The binder covers a mostly helical, arginine-rich surface on an XRE-family transcriptional regulator from Cyanophyceae. It meets that surface with its first and fourth helices and its tail.

Target sequence: MDMLLERKPLIRWKLRELMARKRVSIRKLAELTGMHRNSINHLRDFDVLPQVGAETLEKLCRALQCTPSDLIEYIPEPEEEQI

Starting binder: QSASEFFEEVLIALDRKFGAARRSGRADRRAVDNIAFVFRYQLNEQRRRGKLSLEMHDAADGAMDRAVAKLLAGDPDAEDEIEEEFFELMDQFD

Here is the predicted structure of the unmutated complex.
């Protein structure tokens, strides 16, 4: 299997960065959401939008006092200039 | 870049190493040492430029020493403790 040819991420998942910016630890987020630490660490380890449902997004946004746009960023793949 | 933004970036890097160590079962010593080296280099630069008191420099050095030790020991509570220490540093610089 050629894993080295996987496409670059276009939808960034920013949970780790947002938690640091909001100064919300794993322990605190688990307390606020009722999610297990392992689930939070799993979600936090993604750099690309993981499989996440609306209920989980709602819990995260409520706990972090944010909107989905704070967690998810579309970054288009840069286009080379064409001559 | 503010001091708080600097500590935020370093904490993110440390947290990524905690995650990697959890998945692999061992800490990556070289990667951790590199994070600590970059942190202290930049900390010394801020001190040299007069943007950091000796007290704050020593506090930040101590926090990094503890973070490295906890990461390498594989302490199950280490992530929370390191996050709390770095959040406190960020609050002091705000």
């Amino acid at each position: 299997m050629d894993m080295l040819l996987e496409r670059k991420p276009l939808i960034r998942w920013k949970l780790r960065e947002l938690m640091a910016r909001k100064r919300v630890s794993i322990r605190k987020l688990a307390e606020l959401t009722g999610m297990h630490r392992n689930s939070i660490n799993h979600l936090r380890d993604f750099d690309v939008l993981p499989q996440v449902g609306a209920e989980t997004l709602e819990k995260l946004c409520r706990a972090l006092q944010c909107t989905p746009s704070d967690l998810i960023e579309y970054i288009p793949e840069p286009e080379e200039e064409q001559i | 870049q503010s001091a708080s933004e600097f500590f935020e970036e370093v904490l993110i890097a440390l947290d990524r190493k905690f995650g990697a160590a959890r998945r692999s079962g061992r800490a990556d010593r070289r990667a951790v040492d590199n994070i600590a080296f970059v942190f202290r280099y930049q900390l010394n630069e801020q001190r040299r430029r007069g943007k950091l008191s000796l007290e704050m420099h020593d506090a930040a050095d101590g926090a990094m020493d503890r973070a490295v030790a906890k990461l390498l020991a594989g302490d199950p509570d280490a992530e929370d403790e390191i996050e709390e220490e770095f959040f406190e540093l960020m609050d002091q610089f705000d």

All structures and binding effects here come from computation rather than measurement. Each round edits the binder and is compared with the working design, the best version so far.

Q: Round 1 tries F7L/I12V in the first helix. Binder Phe7 has no lasting target contact, while Ile12 rests against target Arg16, Glu17 and Ala20. What happens when both shrink?

A: The variant comes out ahead in the prediction and becomes the working design. Val12 still meets target Arg16 and Glu17 but no longer Ala20, and Leu7 stays off the interface. A compact hydrophobic side chain seems sufficient at 12, though either edit could supply the gain.

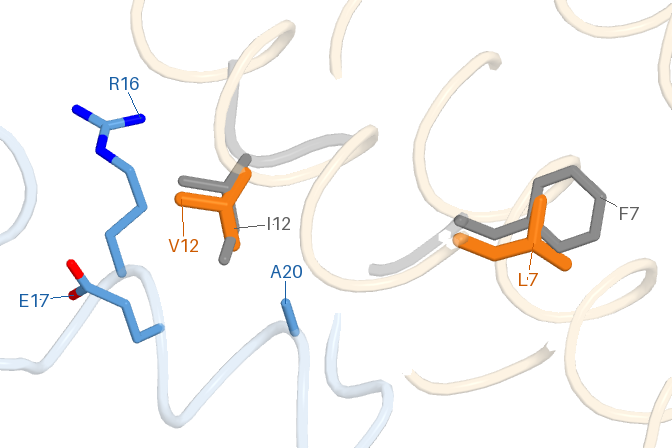
I12V and F7L near target Arg16, Glu17 and Ala20, with old side chains gray, new ones orange and target residues blue. Dashes in these pictures mark polar contacts in a single prediction; the text counts only contacts that most of the models share.

Q: Round 2 tests E8P/R23A. Binder Glu8 lies against target Ala20 and Arg21, forming a salt bridge with the latter, and binder Arg23 pairs with target Asp45. How does this variant fare?

A: It is far less likely to bind, by the model. Pro8 only grazes target Ala20 and Arg21, and Ala23 holds no contact. Losing the charge pairs probably hurts, and proline may also distort the helix.

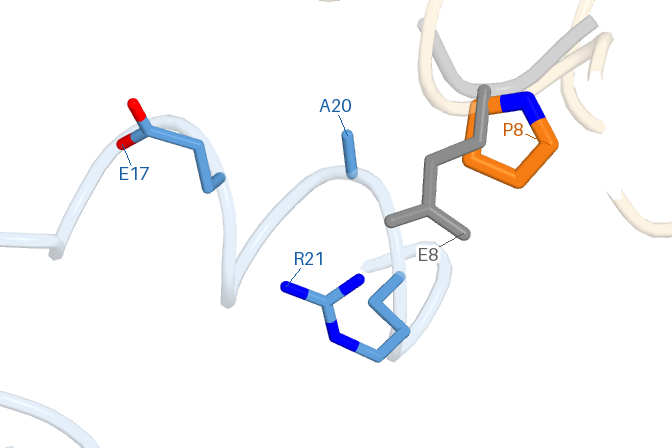
E8P beside target Glu17, Ala20 and Arg21.

Q: In round 3, V12S/R23I replaces the binder valine touching target Arg16 and Glu17 and the binder arginine paired with target Asp45. What follows?

A: A much weaker binder is expected, with no reliable placement on the target. Serine offers little nonpolar surface, and isoleucine cannot form a salt bridge. Both replacements of binder Arg23 accompany large setbacks, though neither is tested alone.

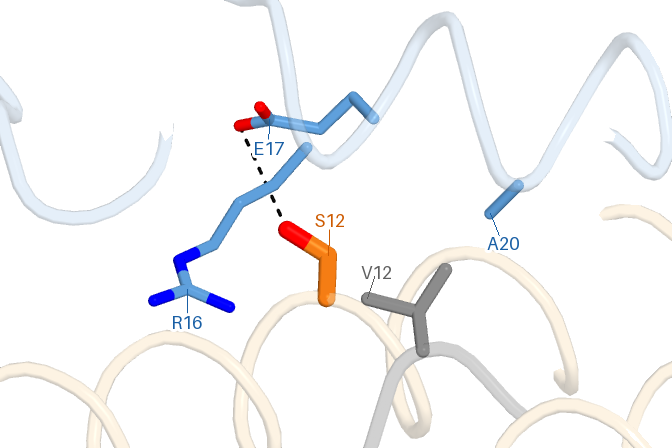
V12S with target Arg16, Glu17 and Ala20.

Q: Round 4 brings R16Y/E83Q. Binder Arg16 presses against the like-charged target Arg16 and pairs with target Glu17 and Asp47. Binder Glu83 touches target Ser25, hydrogen-bonds to the Ile26 backbone and pairs with Arg44. What does removing both charges do?

A: The prediction is about level, so the working design stays. Tyr16 still leans on target Arg16. Gln83 keeps the backbone bond and lies against target Ser25 and Ile26, while binder Glu84 gains a hydrogen bond to that serine. Relief from charge repulsion may offset the lost salt bridges.

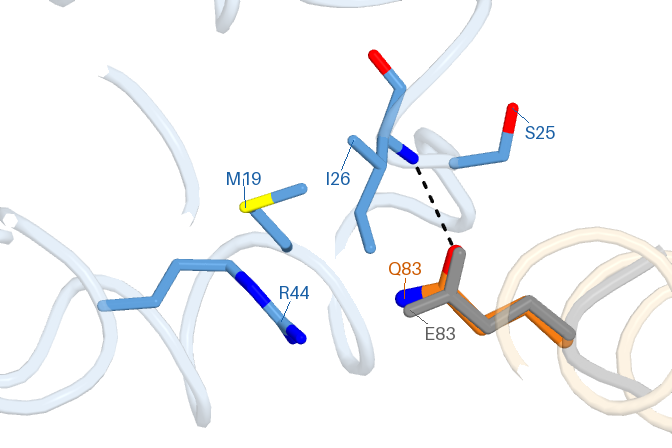
E83Q among target Met19, Ser25, Ile26 and Arg44.

Q: Round 5 makes D15S/G19S. Binder Asp15 contacts target Arg16, including through a backbone hydrogen bond, and forms a salt bridge with target Arg44. Binder Gly19 just brushes target Asp45. How do serines compare?

A: They are predicted to stabilize the complex, and both are carried forward. Ser15 keeps the backbone bond and gains hydrogen bonds to target Arg16 and Arg44, while Ser19 also bonds to target Arg16. Binder Arg22 loses contact with target Asn41 and Asp45 and nears Arg44. Small hydroxyl groups appear to suit these arginines, and replacing glycine may steady the helix.

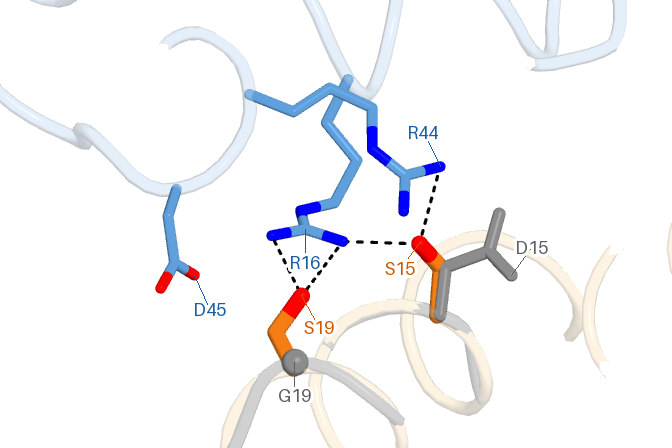
D15S and G19S near target Arg16, Arg44 and Asp45.

Q: Round 6 takes D80G/M90A to the fourth helix. Binder Asp80 forms salt bridges with target Arg27 and Arg37, and Met90 lies against target Arg23. What is the effect?

A: This pair falls far behind in the prediction. Ala90 still touches target Arg23, but Gly80 has no lasting contact, and binder Glu79 comes away from target Ile26. Glycine may loosen the helix, and the shorter side chain at 90 could contribute.

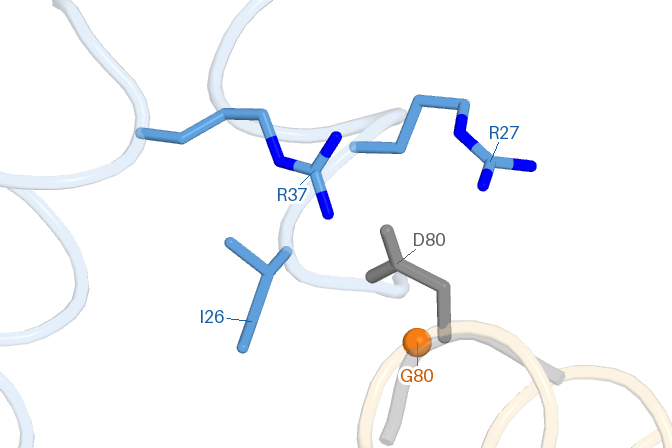
D80G with target Ile26, Arg27 and Arg37.

Q: Round 7 combines L14S/D80S. Binder Leu14 has no regular target partner, and Asp80 again starts out paired with target Arg27 and Arg37. Where does this leave the complex?

A: The edits are predicted to destabilize it severely, and no dependable binding arrangement emerges. The lost salt bridges could matter, but so could Leu14, which may support the binder's fold. This round cannot separate them.

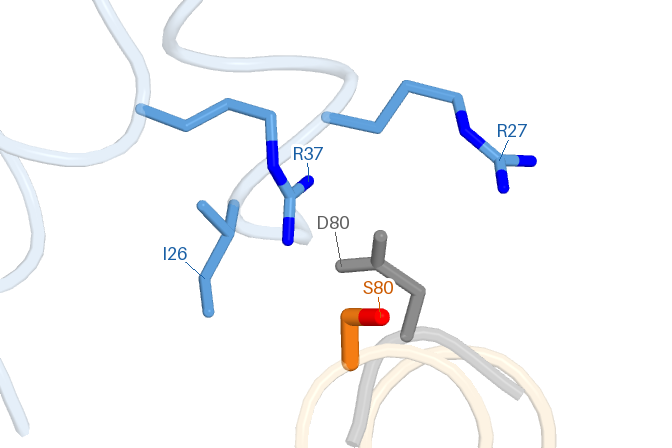
D80S near target Ile26, Arg27 and Arg37, with the variant laid onto the earlier design's pose.

Q: Round 8 introduces V12K/D94W. Binder Val12 sits against target Arg16 and Glu17, and the terminal Asp94 pairs with target Arg23. What does the model make of larger side chains here?

A: Binding becomes far less likely, by the model, which cannot position the binder with confidence. Lysine plausibly brings unwelcome length and positive charge beside target Arg16, while tryptophan removes an acidic side chain from the tail.

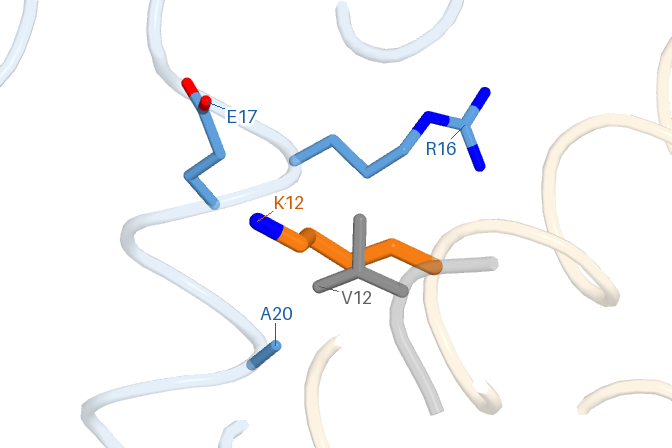
V12K beside target Arg16, Glu17 and Ala20.

Q: Round 9 applies D65S/D80S. Binder Asp65, in the third helix, makes no sustained target contact, while Asp80 pairs with target Arg27 and Arg37. How does this combination do?

A: It is expected to be a stronger binder and becomes the working design. Ser80 nestles against target Arg27 and hydrogen-bonds to its backbone. Binder Asp77 takes over the salt bridge to target Arg37, and Glu84 settles against target Ser25. Ser65 stays off the interface, though it may share the credit. Serine is evidently acceptable at 80, which points to L14S as the trouble in round 7.

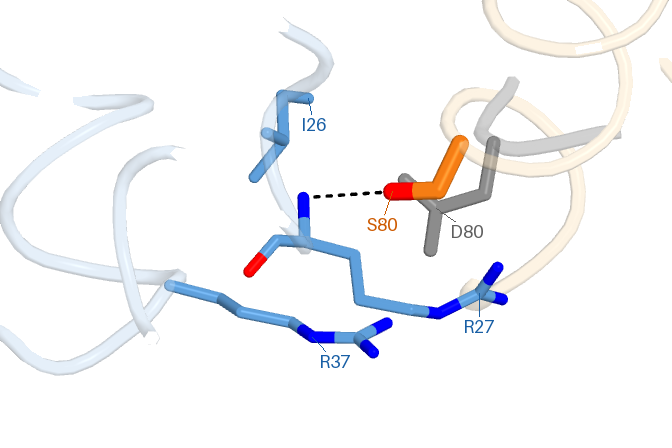
D80S with target Ile26, Arg27 and Arg37.

Q: Round 10 tries L11F/N44R. Binder Leu11 only skims target Ala20, and binder Asn44, in the second helix, has no persistent target contact. Do these edits matter?

A: The variant comes out far behind in the prediction. Phe11 still only skims target Ala20, and binder Arg44 finds no partner. Binder Ser4 gains a hydrogen bond to target Arg23, while Ser15 loses its bond to target Arg44. These shifts hardly explain so large a drop, but the bulky ring might disturb the first helix's seating.

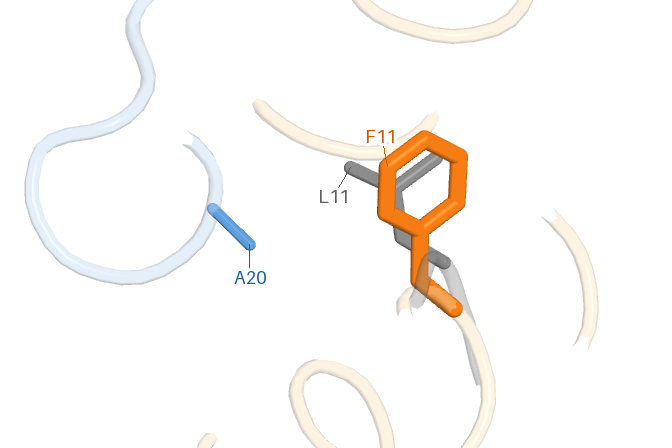
L11F next to target Ala20.

Q: Round 11 tests V38T/N44R, both at second-helix positions without steady target contact. What is the result?

A: Predicted binding is essentially unchanged, and the working design stands. Neither new side chain engages the target. Since N44R is tolerated here, L11F is the likelier cause of the drop in round 10.

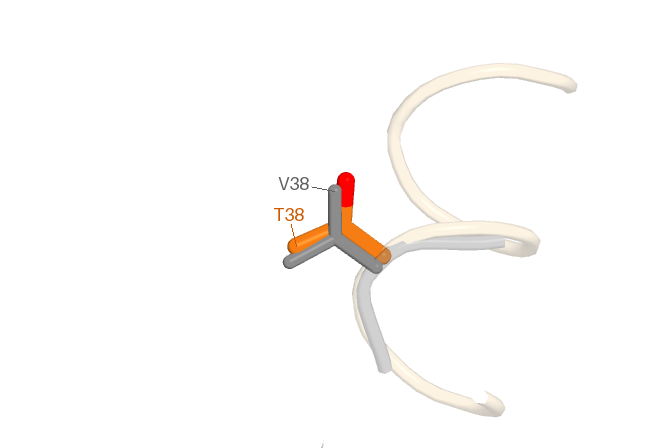
V38T, with no target residue close enough to draw.

Q: Round 12 makes L14S/A60G. Neither binder Leu14 nor Ala60, in the third helix, holds a contact with the target. How does the design respond?

A: The model makes it far less likely to bind and offers no trustworthy complex. Interface contacts cannot explain this. A second large setback with L14S suggests that the leucine supports the fold, although glycine may also weaken the third helix.

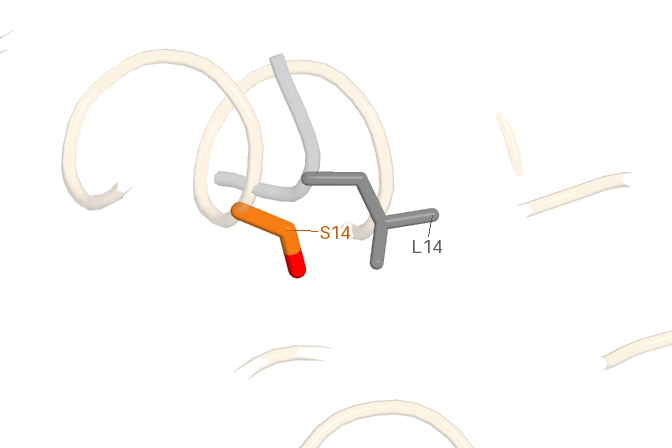
L14S, with the variant laid onto the earlier design's pose and no target residue near enough to draw.

Q: Round 13 brings E83D/E84Q. Binder Glu83 lies against target Ser25 and Ile26, bonds to the Ile26 backbone and pairs with Arg44. Binder Glu84 touches and hydrogen-bonds to target Ser25 and pairs with Arg27. What comes of these similar replacements?

A: They are predicted to destabilize the complex greatly, leaving its arrangement uncertain. Aspartate may be too short to reach the target backbone, as glutamine at 83 does in round 4. The lost charge at 84 could equally be responsible.

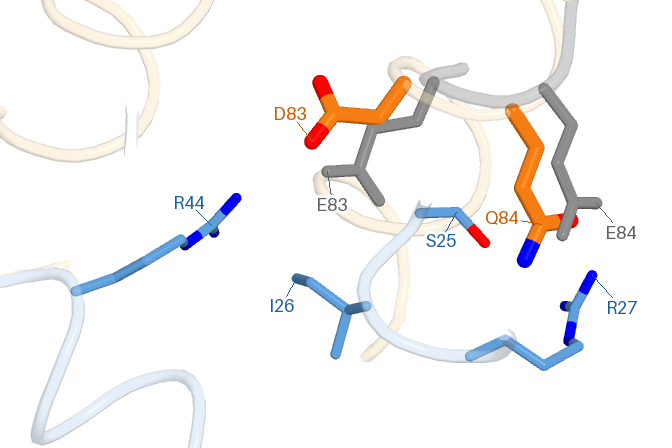
E83D and E84Q near target Ser25, Ile26, Arg27 and Arg44, with the variant laid onto the earlier design's pose.

Q: Round 14 uses L11A/V12T. Binder Leu11 grazes target Ala20, and Val12 now rests on target Glu17. What is predicted?

A: A far weaker binder is expected, with no convincing fit to the target. Threonine matches valine's shape but adds polarity, while alanine removes bulk that may anchor the helix. Either could account for the loss.

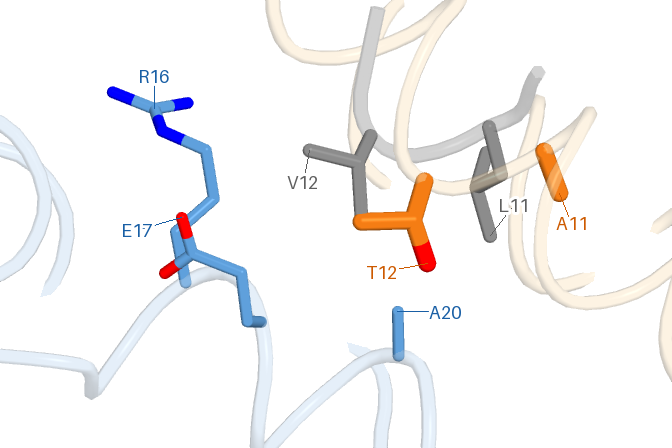
V12T and L11A near target Arg16, Glu17 and Ala20, with the variant laid onto the earlier design's pose.

Q: Round 15 tries E8R/S80D. Binder Glu8 lies against target Ala20 and Arg21 and pairs with that arginine. Binder Ser80 touches target Arg27 and bonds to its backbone. How does the variant compare?

A: It comes out behind in the prediction. Arg8 keeps the packing but loses the salt bridge. Asp80 retains serine's contacts and pairs with target Arg37. Elsewhere, binder Val12, Ser15 and Glu84 lose their packing against target Glu17, Arg16 and Ser25, respectively. Positive charge facing target Arg21 is a plausible cause, though undoing D80S may contribute.

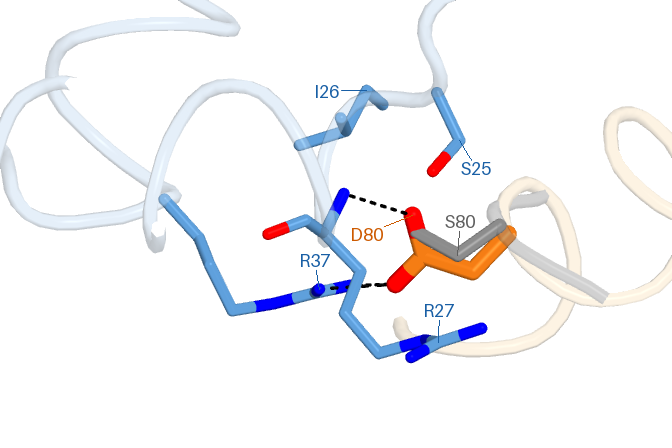
S80D among target Ser25, Ile26, Arg27 and Arg37.

Q: Round 16 tests E8D/E84M. Binder Glu8 touches target Ala20 and pairs with Arg21, while binder Glu84 engages target Ser25 and Arg27. What is the outcome?

A: The pair is predicted to destabilize the complex sharply, and the binder's position is unresolved. Aspartate keeps the charge at 8 but may lack the reach, and methionine cannot replace the polar interactions at 84.

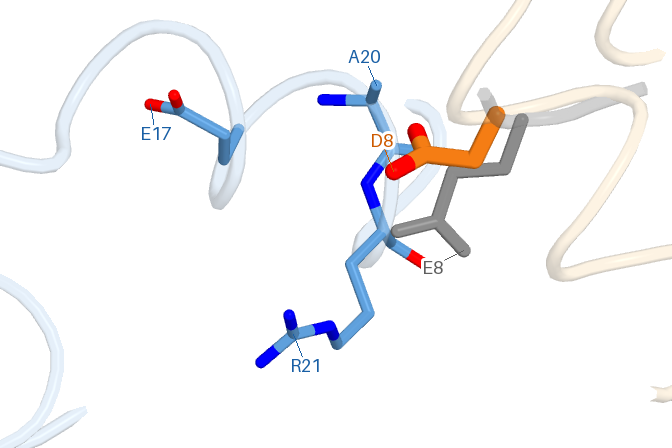
E8D near target Glu17, Ala20 and Arg21, with the variant laid onto the earlier design's pose.

The best design overall is the working design from round 9, carrying F7L/I12V/D15S/G19S/D65S/D80S. It comes out far ahead of the start in the prediction, with a confidently modelled interface.

Final binder: QSASEFLEEVLVALSRKFSAARRSGRADRRAVDNIAFVFRYQLNEQRRRGKLSLEMHDAADGAMSRAVAKLLAGDPDAESEIEEEFFELMDQFD

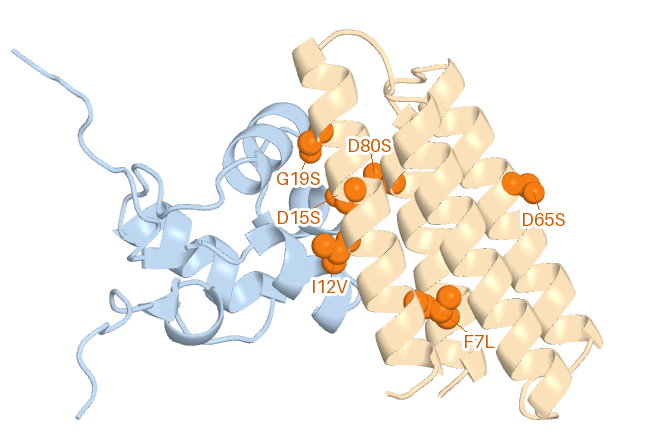
The whole final complex, with the target pale blue, the binder pale orange and side chains that differ from the start as orange spheres.

Because the edits come in pairs, preferences at single positions remain inferences. On the binder's first helix, the predictions favor glutamate at 8 facing target Arg21, compact hydrophobic valine at 12, serines at 15 and 19 bonding to target Arg16, and arginine at 23 facing target Asp45.

On the fourth helix, they favor serine at 80 against the target Arg27 backbone, with binder Asp77 serving target Arg37. Position 83 appears to need a long polar side chain that reaches the target Ile26 backbone, and 84 a glutamate for target Ser25 and Arg27. Binder Phe87, never edited, covers target Ala20 and Arg23 through Ser25, while binder Met90, Asp91 and Asp94 gather around target Arg23.

The predictions argue against proline or glycine in the contacting helices, shortening the glutamates at 8 and 83, polar residues at 12, and positive charge at 8. They also favor keeping binder Leu11 and Leu14, which contact the target little or not at all but probably hold the first helix in place.